Side-chain preferences of a minibinder against a DUF4160 domain-containing protein

The target is a DUF4160 domain-containing protein from Campylobacterota, and the sequence studied may represent a single domain of it.

Target sequence: MPEISRFYRIRITIYFDDHPPSHFHAQYAEHEALFSIKDGEMTNGNLPNTAKKLVKKWYKLQKENILNAWEHIQNDEVFEKVPPLD

The binder is a helical miniprotein of 69 residues that starts as: SDAAIDEALRLIKKYPDSANRFRAALIAVADKYIPPGNRAEREDFYRVMSPMHEGYAREHGVDPYANNQ

This is the structural model for those sequences.
């Protein structure tokens, strides 16, 4: 399961063979949610509000790296881990 | 508020060895940025940030209680 980033106890994952629209998964504690790579909005699931804000903050900084990772994973190519929220 | 998050992340880095100082500073941040009476948002903020402070400290080889006094 390719984890593409991890920060502040949040795990970010992109799954192989996911279909459009492009998205990533964020997990914090027992919560999991999907976020659109196009606009960074949560589309499914739930997170505590502060965790959701942290994911959105990370997304704004890393959008291009997230999209590159998504494209490489869907093409079964080597991808680079995305820098964590610092 | 995004400003509250930015300050909390800075405080995690400023006080990695003092959970007491971190918590006191975090309360001041919540007082500044989270409206009075929004207890749910304040509790969510504390509940998320406290484990993040401890996790950050230990990940960097720091005891988060070393300098509590």

The site on the target combines a helix bearing Asn49, Thr50, Ala51, Lys53, Leu54 and Lys57 with the strand residues Phe7, Ile10 and Tyr28 and the loop residues Tyr8, Arg9, Pro48, Leu85 and Asp86. The binder meets it with its first and third helices. All structures and outcomes here are computed, and no statement about binding has been tested by experiment. Each variant mutates the best binder so far, called the incumbent, and is compared with it.

The first variant combines Asp6Ala and Phe45Leu. Asp6, in the first helix, forms a salt bridge with target Lys57, while Phe45, in the third, grazes target Thr50. The variant ranks lower and cannot be placed reliably on the target. Loss of the charge pair is a plausible cause, although neither mutation is tested alone.

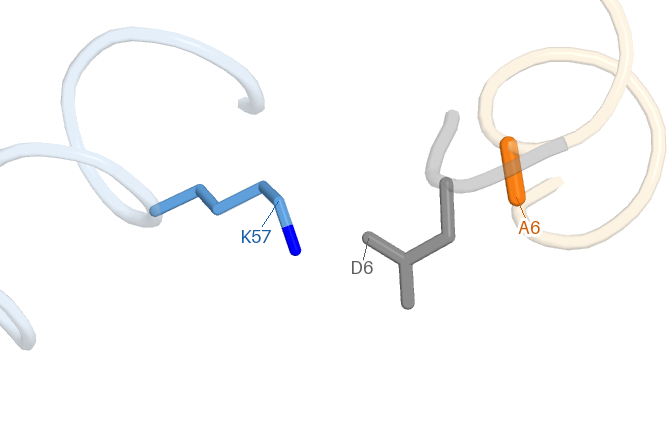
Asp6Ala beside target Lys57, with the old side chain in gray, the new one in orange and the target residue in blue. Here and below, any dashes link polar atoms that lie close in one sampled model; a bond that most other predictions lack is treated as absent in the text.

Val48Pro alters a third-helix residue that rests against target Tyr28, Pro48 and Thr50. The result is a poorer predicted binder, with no dependable pose. Proline lacks an amide hydrogen and probably distorts the helix where it meets the target.

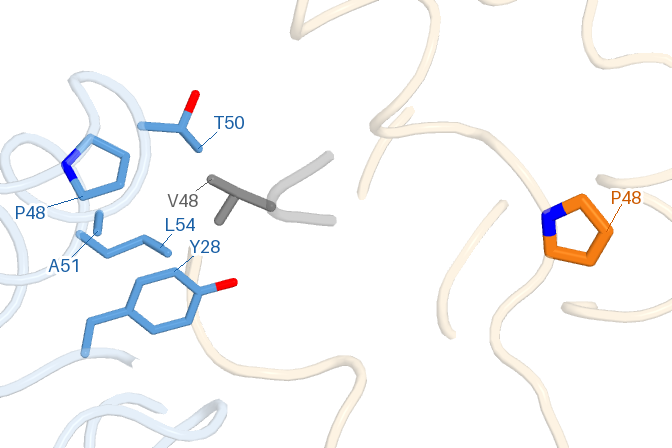
Val48Pro, overlaid on the earlier pose, near target Tyr28, Pro48 and Thr50.

Leu9Tyr replaces a first-helix leucine lying against target Tyr8 and Leu54. The calculation disfavors it, and the starting design remains the incumbent. No clear binding mode emerges, perhaps because the space suits a compact aliphatic group better than a phenol ring.

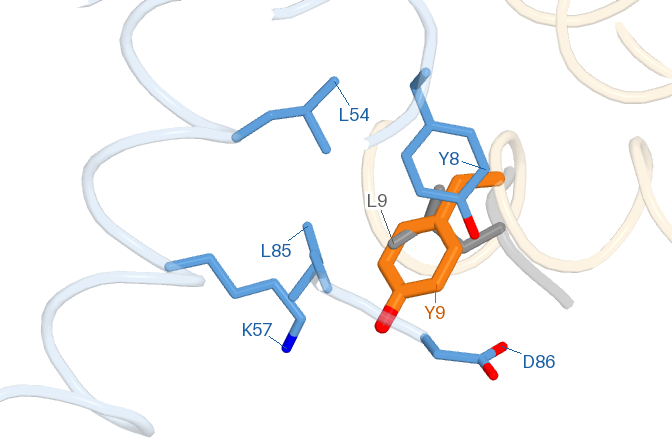
Leu9Tyr among target Tyr8, Leu54 and Lys57.

Pro16Ile and Arg47Asn are introduced together. Pro16 lies in a loop without lasting target contact, and Arg47, in the third helix, brushes target Tyr28 and Pro48. This variant ranks higher and becomes the incumbent. Ile16 stays off the target and Asn47 only skims target Tyr28, but binder Ile12 and Tyr56 now meet target Tyr8, and binder Met49 meets target Thr50. The benefit may come indirectly from altered seating of the helices, and cannot be assigned to either mutation.

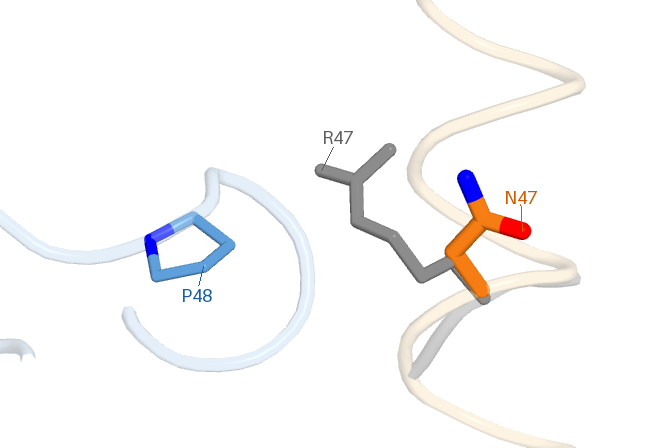
Arg47Asn beside target Pro48.

The next variant pairs Lys13Ala with Phe45Ile. In the incumbent, first-helix Lys13 forms a salt bridge with target Asp86, and Phe45 lightly touches target Thr50. The pair is expected to reduce affinity. Ile45 keeps the marginal contact, but Ala13 has no steady partner. Binder Leu9 also parts from target Leu85, and binder Glu41 from target Lys53. The lost charge pairs may matter, though the two mutations are confounded.

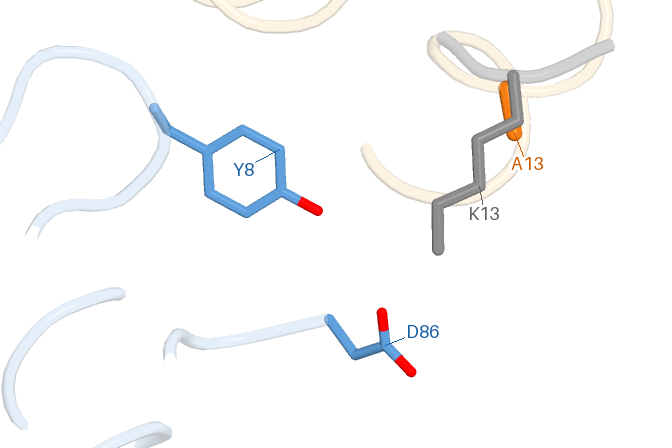
Lys13Ala with target Tyr8 and Asp86.

Met49Glu changes a third-helix residue packed against target Thr50. It is predicted to be severely damaging, and the complex is no longer modelled with confidence. Partly burying a carboxylate in place of a nonpolar chain probably carries a large desolvation cost.

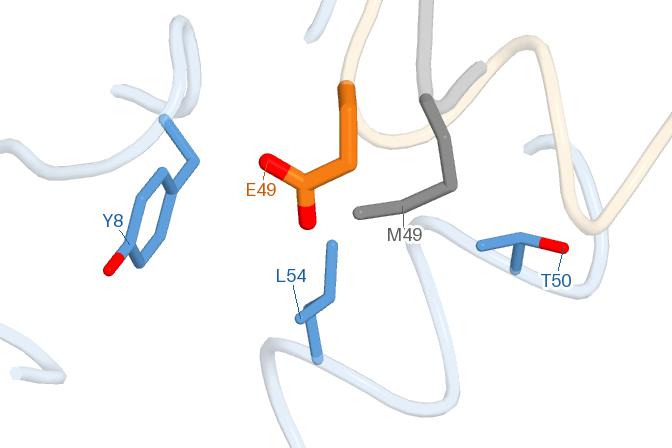
Met49Glu, overlaid on the earlier pose, near target Tyr8, Thr50 and Leu54.

Ile5Lys affects the first helix where it leans on target Lys53 and Leu54. The variant ranks far lower and has no reliable pose. Lysine likely sacrifices hydrophobic packing while bringing positive charge toward target Lys53 and Lys57.

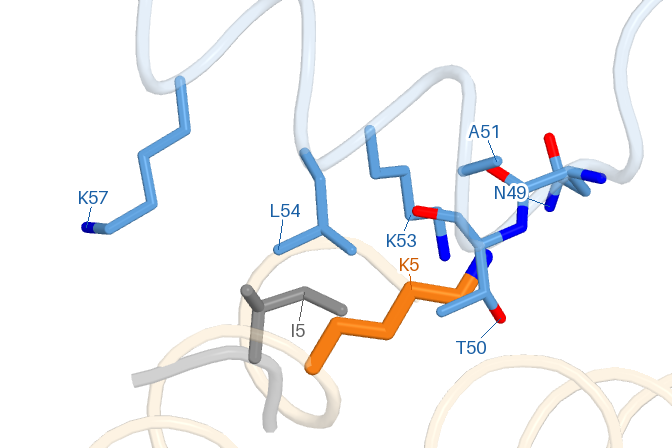
Ile5Lys, overlaid on the earlier pose, facing target Lys53, Leu54 and Lys57.

Ile27Arg lies in the second helix, at a position with no persistent target contact. It is predicted to be tolerated, leaving the rank about the same, and is not carried forward. Arginine likewise stays clear of the target, which probably explains the indifference.

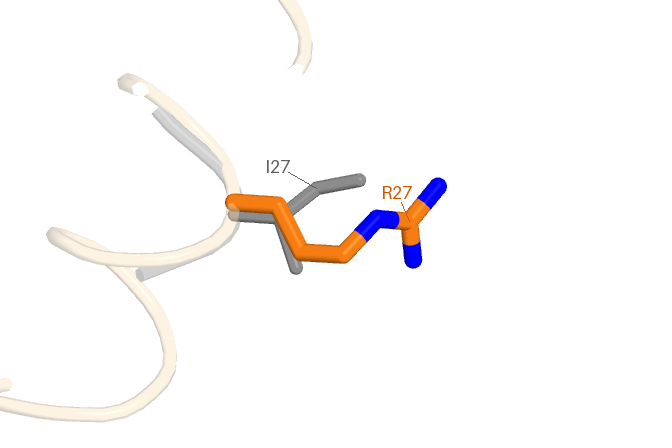
Ile27Arg, with no target residue near enough to be drawn.

Lys13Tyr exchanges the lysine paired with target Asp86, this time as a single mutation. The variant is a poorer predicted binder. Tyr13 finds no stable contact, although binder Pro51 now packs against target Arg9. Together with the alanine variant, this suggests that the salt bridge is useful in this incumbent.

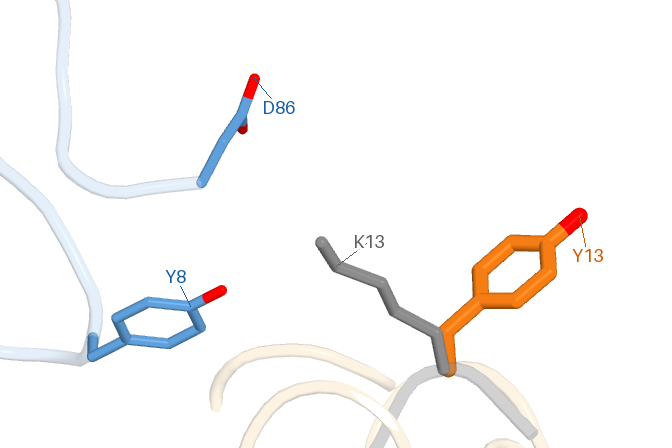
Lys13Tyr with target Tyr8 and Asp86.

Pro51Asp replaces a third-helix proline that only just reaches target Arg9 and Tyr28. The mutation is expected to enhance affinity greatly, and it is retained. Asp51 forms a salt bridge with target Arg9, and both hydrogen-bonds to and packs against target Tyr28. Binder Val48 gains contact with target Ala51, while binder Glu54 and the positively charged Arg58 come up against target Arg9. The gain probably reflects the new polar pairing, perhaps helped by a more regular helix without proline.

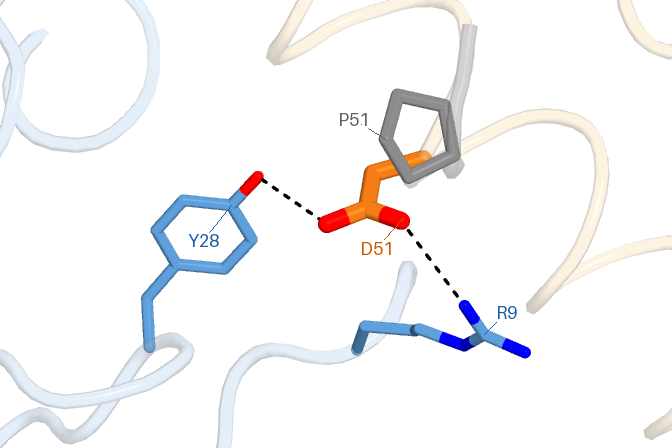
Pro51Asp facing target Arg9 and Tyr28.

Further along that helix, Tyr56Arg replaces a ring resting on target Tyr8. The calculation favors it, making this the new incumbent. Arg56 preserves that packing, hydrogen-bonds to target Tyr8 and the backbone of target Leu85, and forms a salt bridge with target Asp86. Binder Glu59 also gains a hydrogen bond to the backbone of target Tyr8. Arginine seems suited here because its long chain can lie along the ring while its charged tip reaches polar partners.

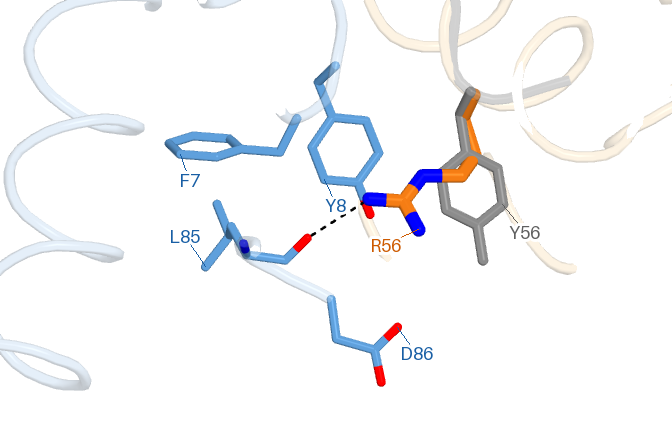
Tyr56Arg among target Tyr8, Leu85 and Asp86.

Met52Leu modifies a third-helix residue nestled among target Tyr8, Ile10, Tyr28 and Leu54. It ranks far lower. Leu52 keeps target Tyr8 and Leu54 but loses Ile10 and Tyr28, and binder Val48 separates from target Ala51. A salt bridge from binder Asp51 to target Arg9 does not compensate. The pocket apparently needs the reach and flexibility of unbranched methionine.

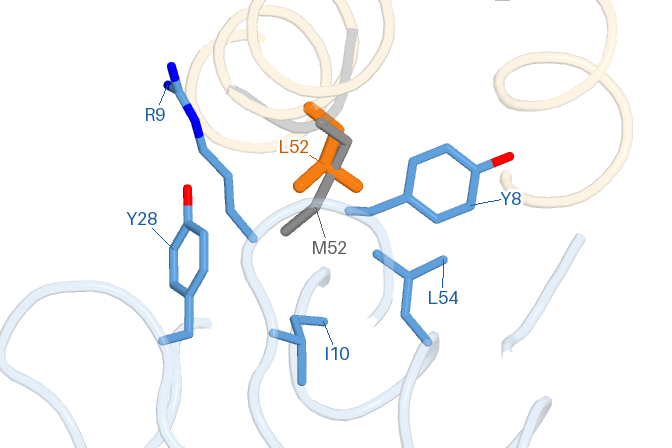
Met52Leu among target Tyr8, Ile10, Tyr28 and Leu54.

Ile12Val shortens a first-helix side chain that touches target Tyr8. Predicted binding is essentially unchanged, and the incumbent stands. Val12 scarcely reaches the ring, and binder Arg56 loses its hydrogen bond to target Leu85, suggesting that neither contact is decisive.

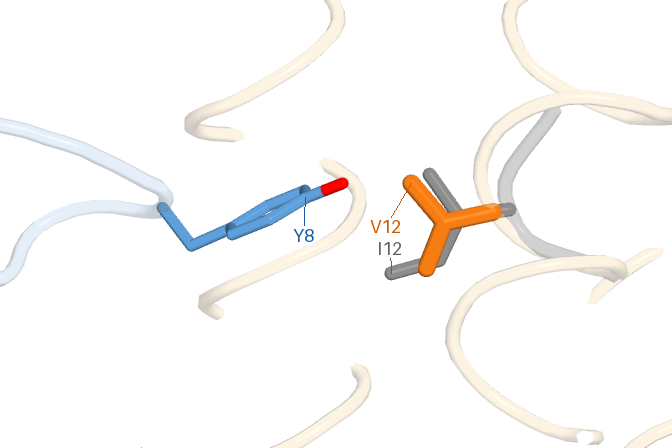
Ile12Val beside target Tyr8.

Val48Thr places a hydroxyl where valine contacts target Tyr28, Thr50 and Ala51. The mutation is predicted to be tolerated but brings no clear gain and is not adopted. Thr48 keeps the same partners, although binder Asp44 loses its hydrogen bond to the backbone of target Asn49. A small branched shape seems to matter more here than strict hydrophobicity.

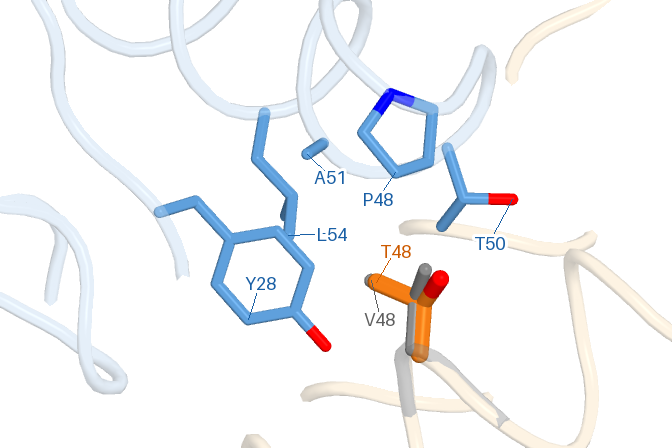
Val48Thr with target Tyr28, Thr50 and Ala51.

Ile5Phe puts an aromatic ring where isoleucine meets target Lys53 and Leu54. The variant is a much poorer predicted binder. Phe5 retains both neighbors and adds target Lys57, so the contacts alone do not explain the decline. Taken with Ile5Lys, the result suggests a need for a compact nonpolar side chain.

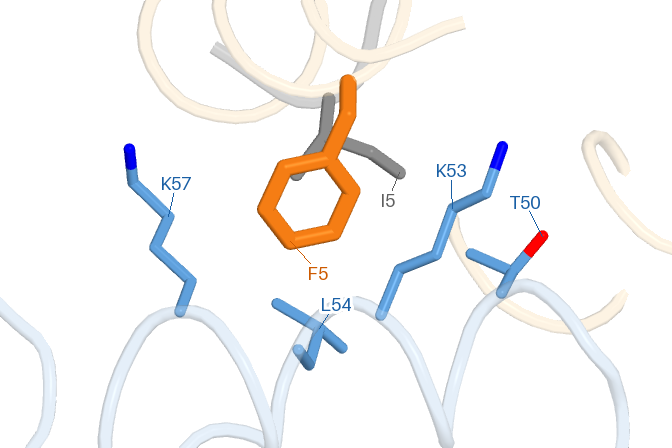
Ile5Phe against target Lys53, Leu54 and Lys57.

Asp44Tyr and Phe45Ser alter adjacent third-helix positions. Asp44 hydrogen-bonds to the backbone of target Asn49 and Thr50 and to the side chain of that threonine, which Phe45 grazes. The combination is strongly disfavored by the calculation and yields no trustworthy pose. Aspartate appears to cap the start of the target helix, a role tyrosine would fill poorly, but removing Phe45 could also weaken the binder's own core.

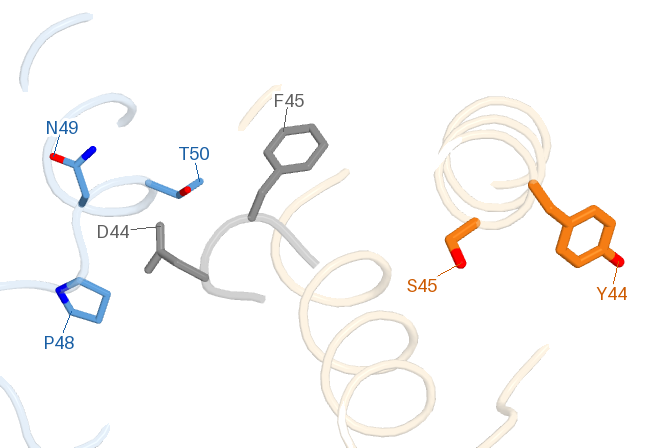
Asp44Tyr and Phe45Ser, overlaid on the earlier pose, near target Pro48, Asn49 and Thr50.

Another variant joins Glu41Phe with Arg56Met. Glu41, in the third helix, now only brushes target Lys53, whereas Arg56 engages target Tyr8, Leu85 and Asp86. Affinity is expected to fall sharply, and the binder's placement becomes uncertain. Methionine cannot reproduce the polar bonds of arginine, which is a likely factor, though the new phenylalanine may share responsibility.

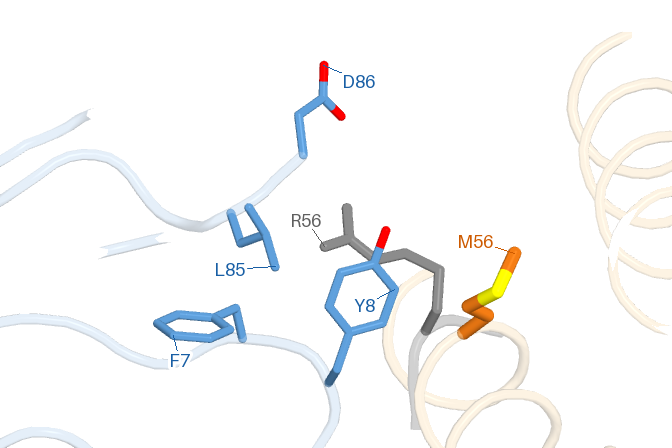
Arg56Met, overlaid on the earlier pose, near target Tyr8, Leu85 and Asp86.

Arg58Glu reverses the charge of a third-helix residue at the fringe of target Arg9. It is predicted to be advantageous and enters the incumbent. Glu58 forms a salt bridge with that arginine, presumably turning a repulsion into an attraction.

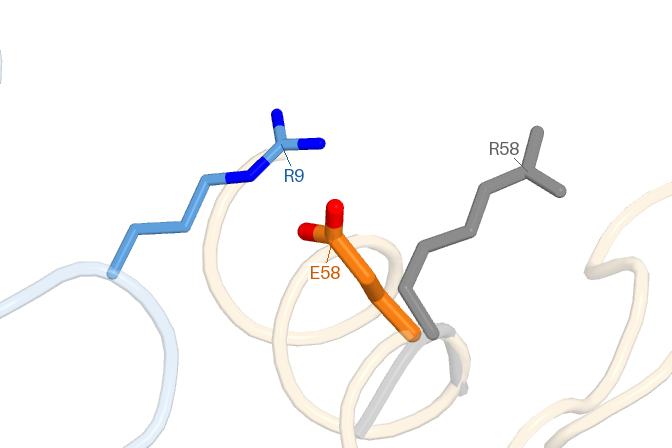
Arg58Glu beside target Arg9.

Ser1Ala is combined with Gly55Ser. Ser1, at the binder's amino terminus, has no regular target contact, and third-helix Gly55 lies just within reach of target Tyr8 and Arg9. The variant ranks lower and is set aside. Ala1 skims target Lys60, while Ser55 packs against target Tyr8 and Arg9 and hydrogen-bonds to the tyrosine's backbone. However, binder Ile12 loses target Tyr8, and binder Arg56 its bond to target Leu85. Added bulk at position 55 may shift the binder, but that mutation is not isolated.

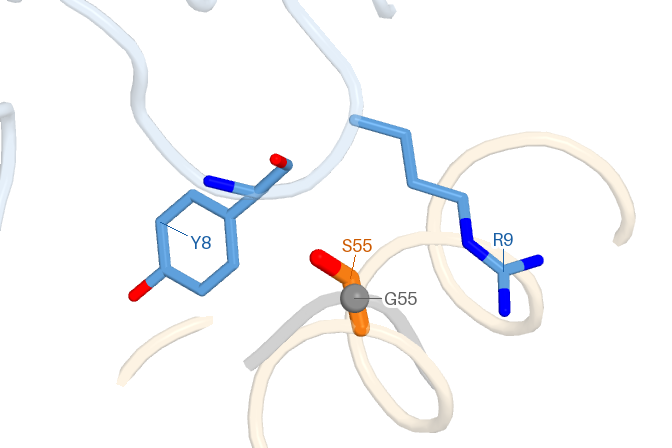
Gly55Ser with target Tyr8 and Arg9.

The best design overall carries Pro16Ile, Arg47Asn, Pro51Asp, Tyr56Arg and Arg58Glu. It ranks far higher than the starting design, and its interface is predicted with confidence.

Final sequence: SDAAIDEALRLIKKYIDSANRFRAALIAVADKYIPPGNRAEREDFYNVMSDMHEGRAEEHGVDPYANNQ

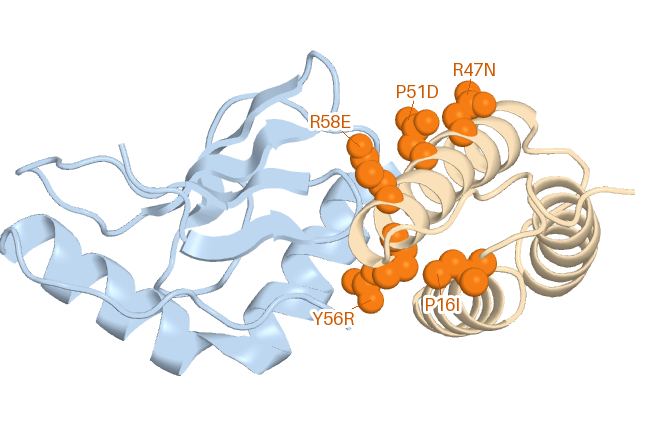
The final complex, with the target in pale blue, the binder in pale orange and side chains that differ from the start as orange spheres.

The predictions favor a closely fitted nonpolar center. Binder Met52 reaches among target Tyr8, Ile10, Tyr28 and Leu54, aliphatic Ile5 and Leu9 of the binder cover target Leu54, and binder Met49 lies on target Thr50. Binder position 48 accepts valine or threonine, and position 12 isoleucine or valine.

Around this center, the calculations favor complementary polar groups on the binder: Asp44 at the start of the target helix, acidic residues at 51, 54 and 58 around target Arg9, arginine at 56 toward target Tyr8 and Asp86, and probably Asp6 opposite target Lys57. They disfavor aromatic replacements at binder positions 5 and 9, lysine at 5, glutamate at 49, leucine at 52, proline at 48 or 51, and positive charge beside target Arg9. On less direct evidence, they also favor leaving binder Lys13 and Gly55 in place.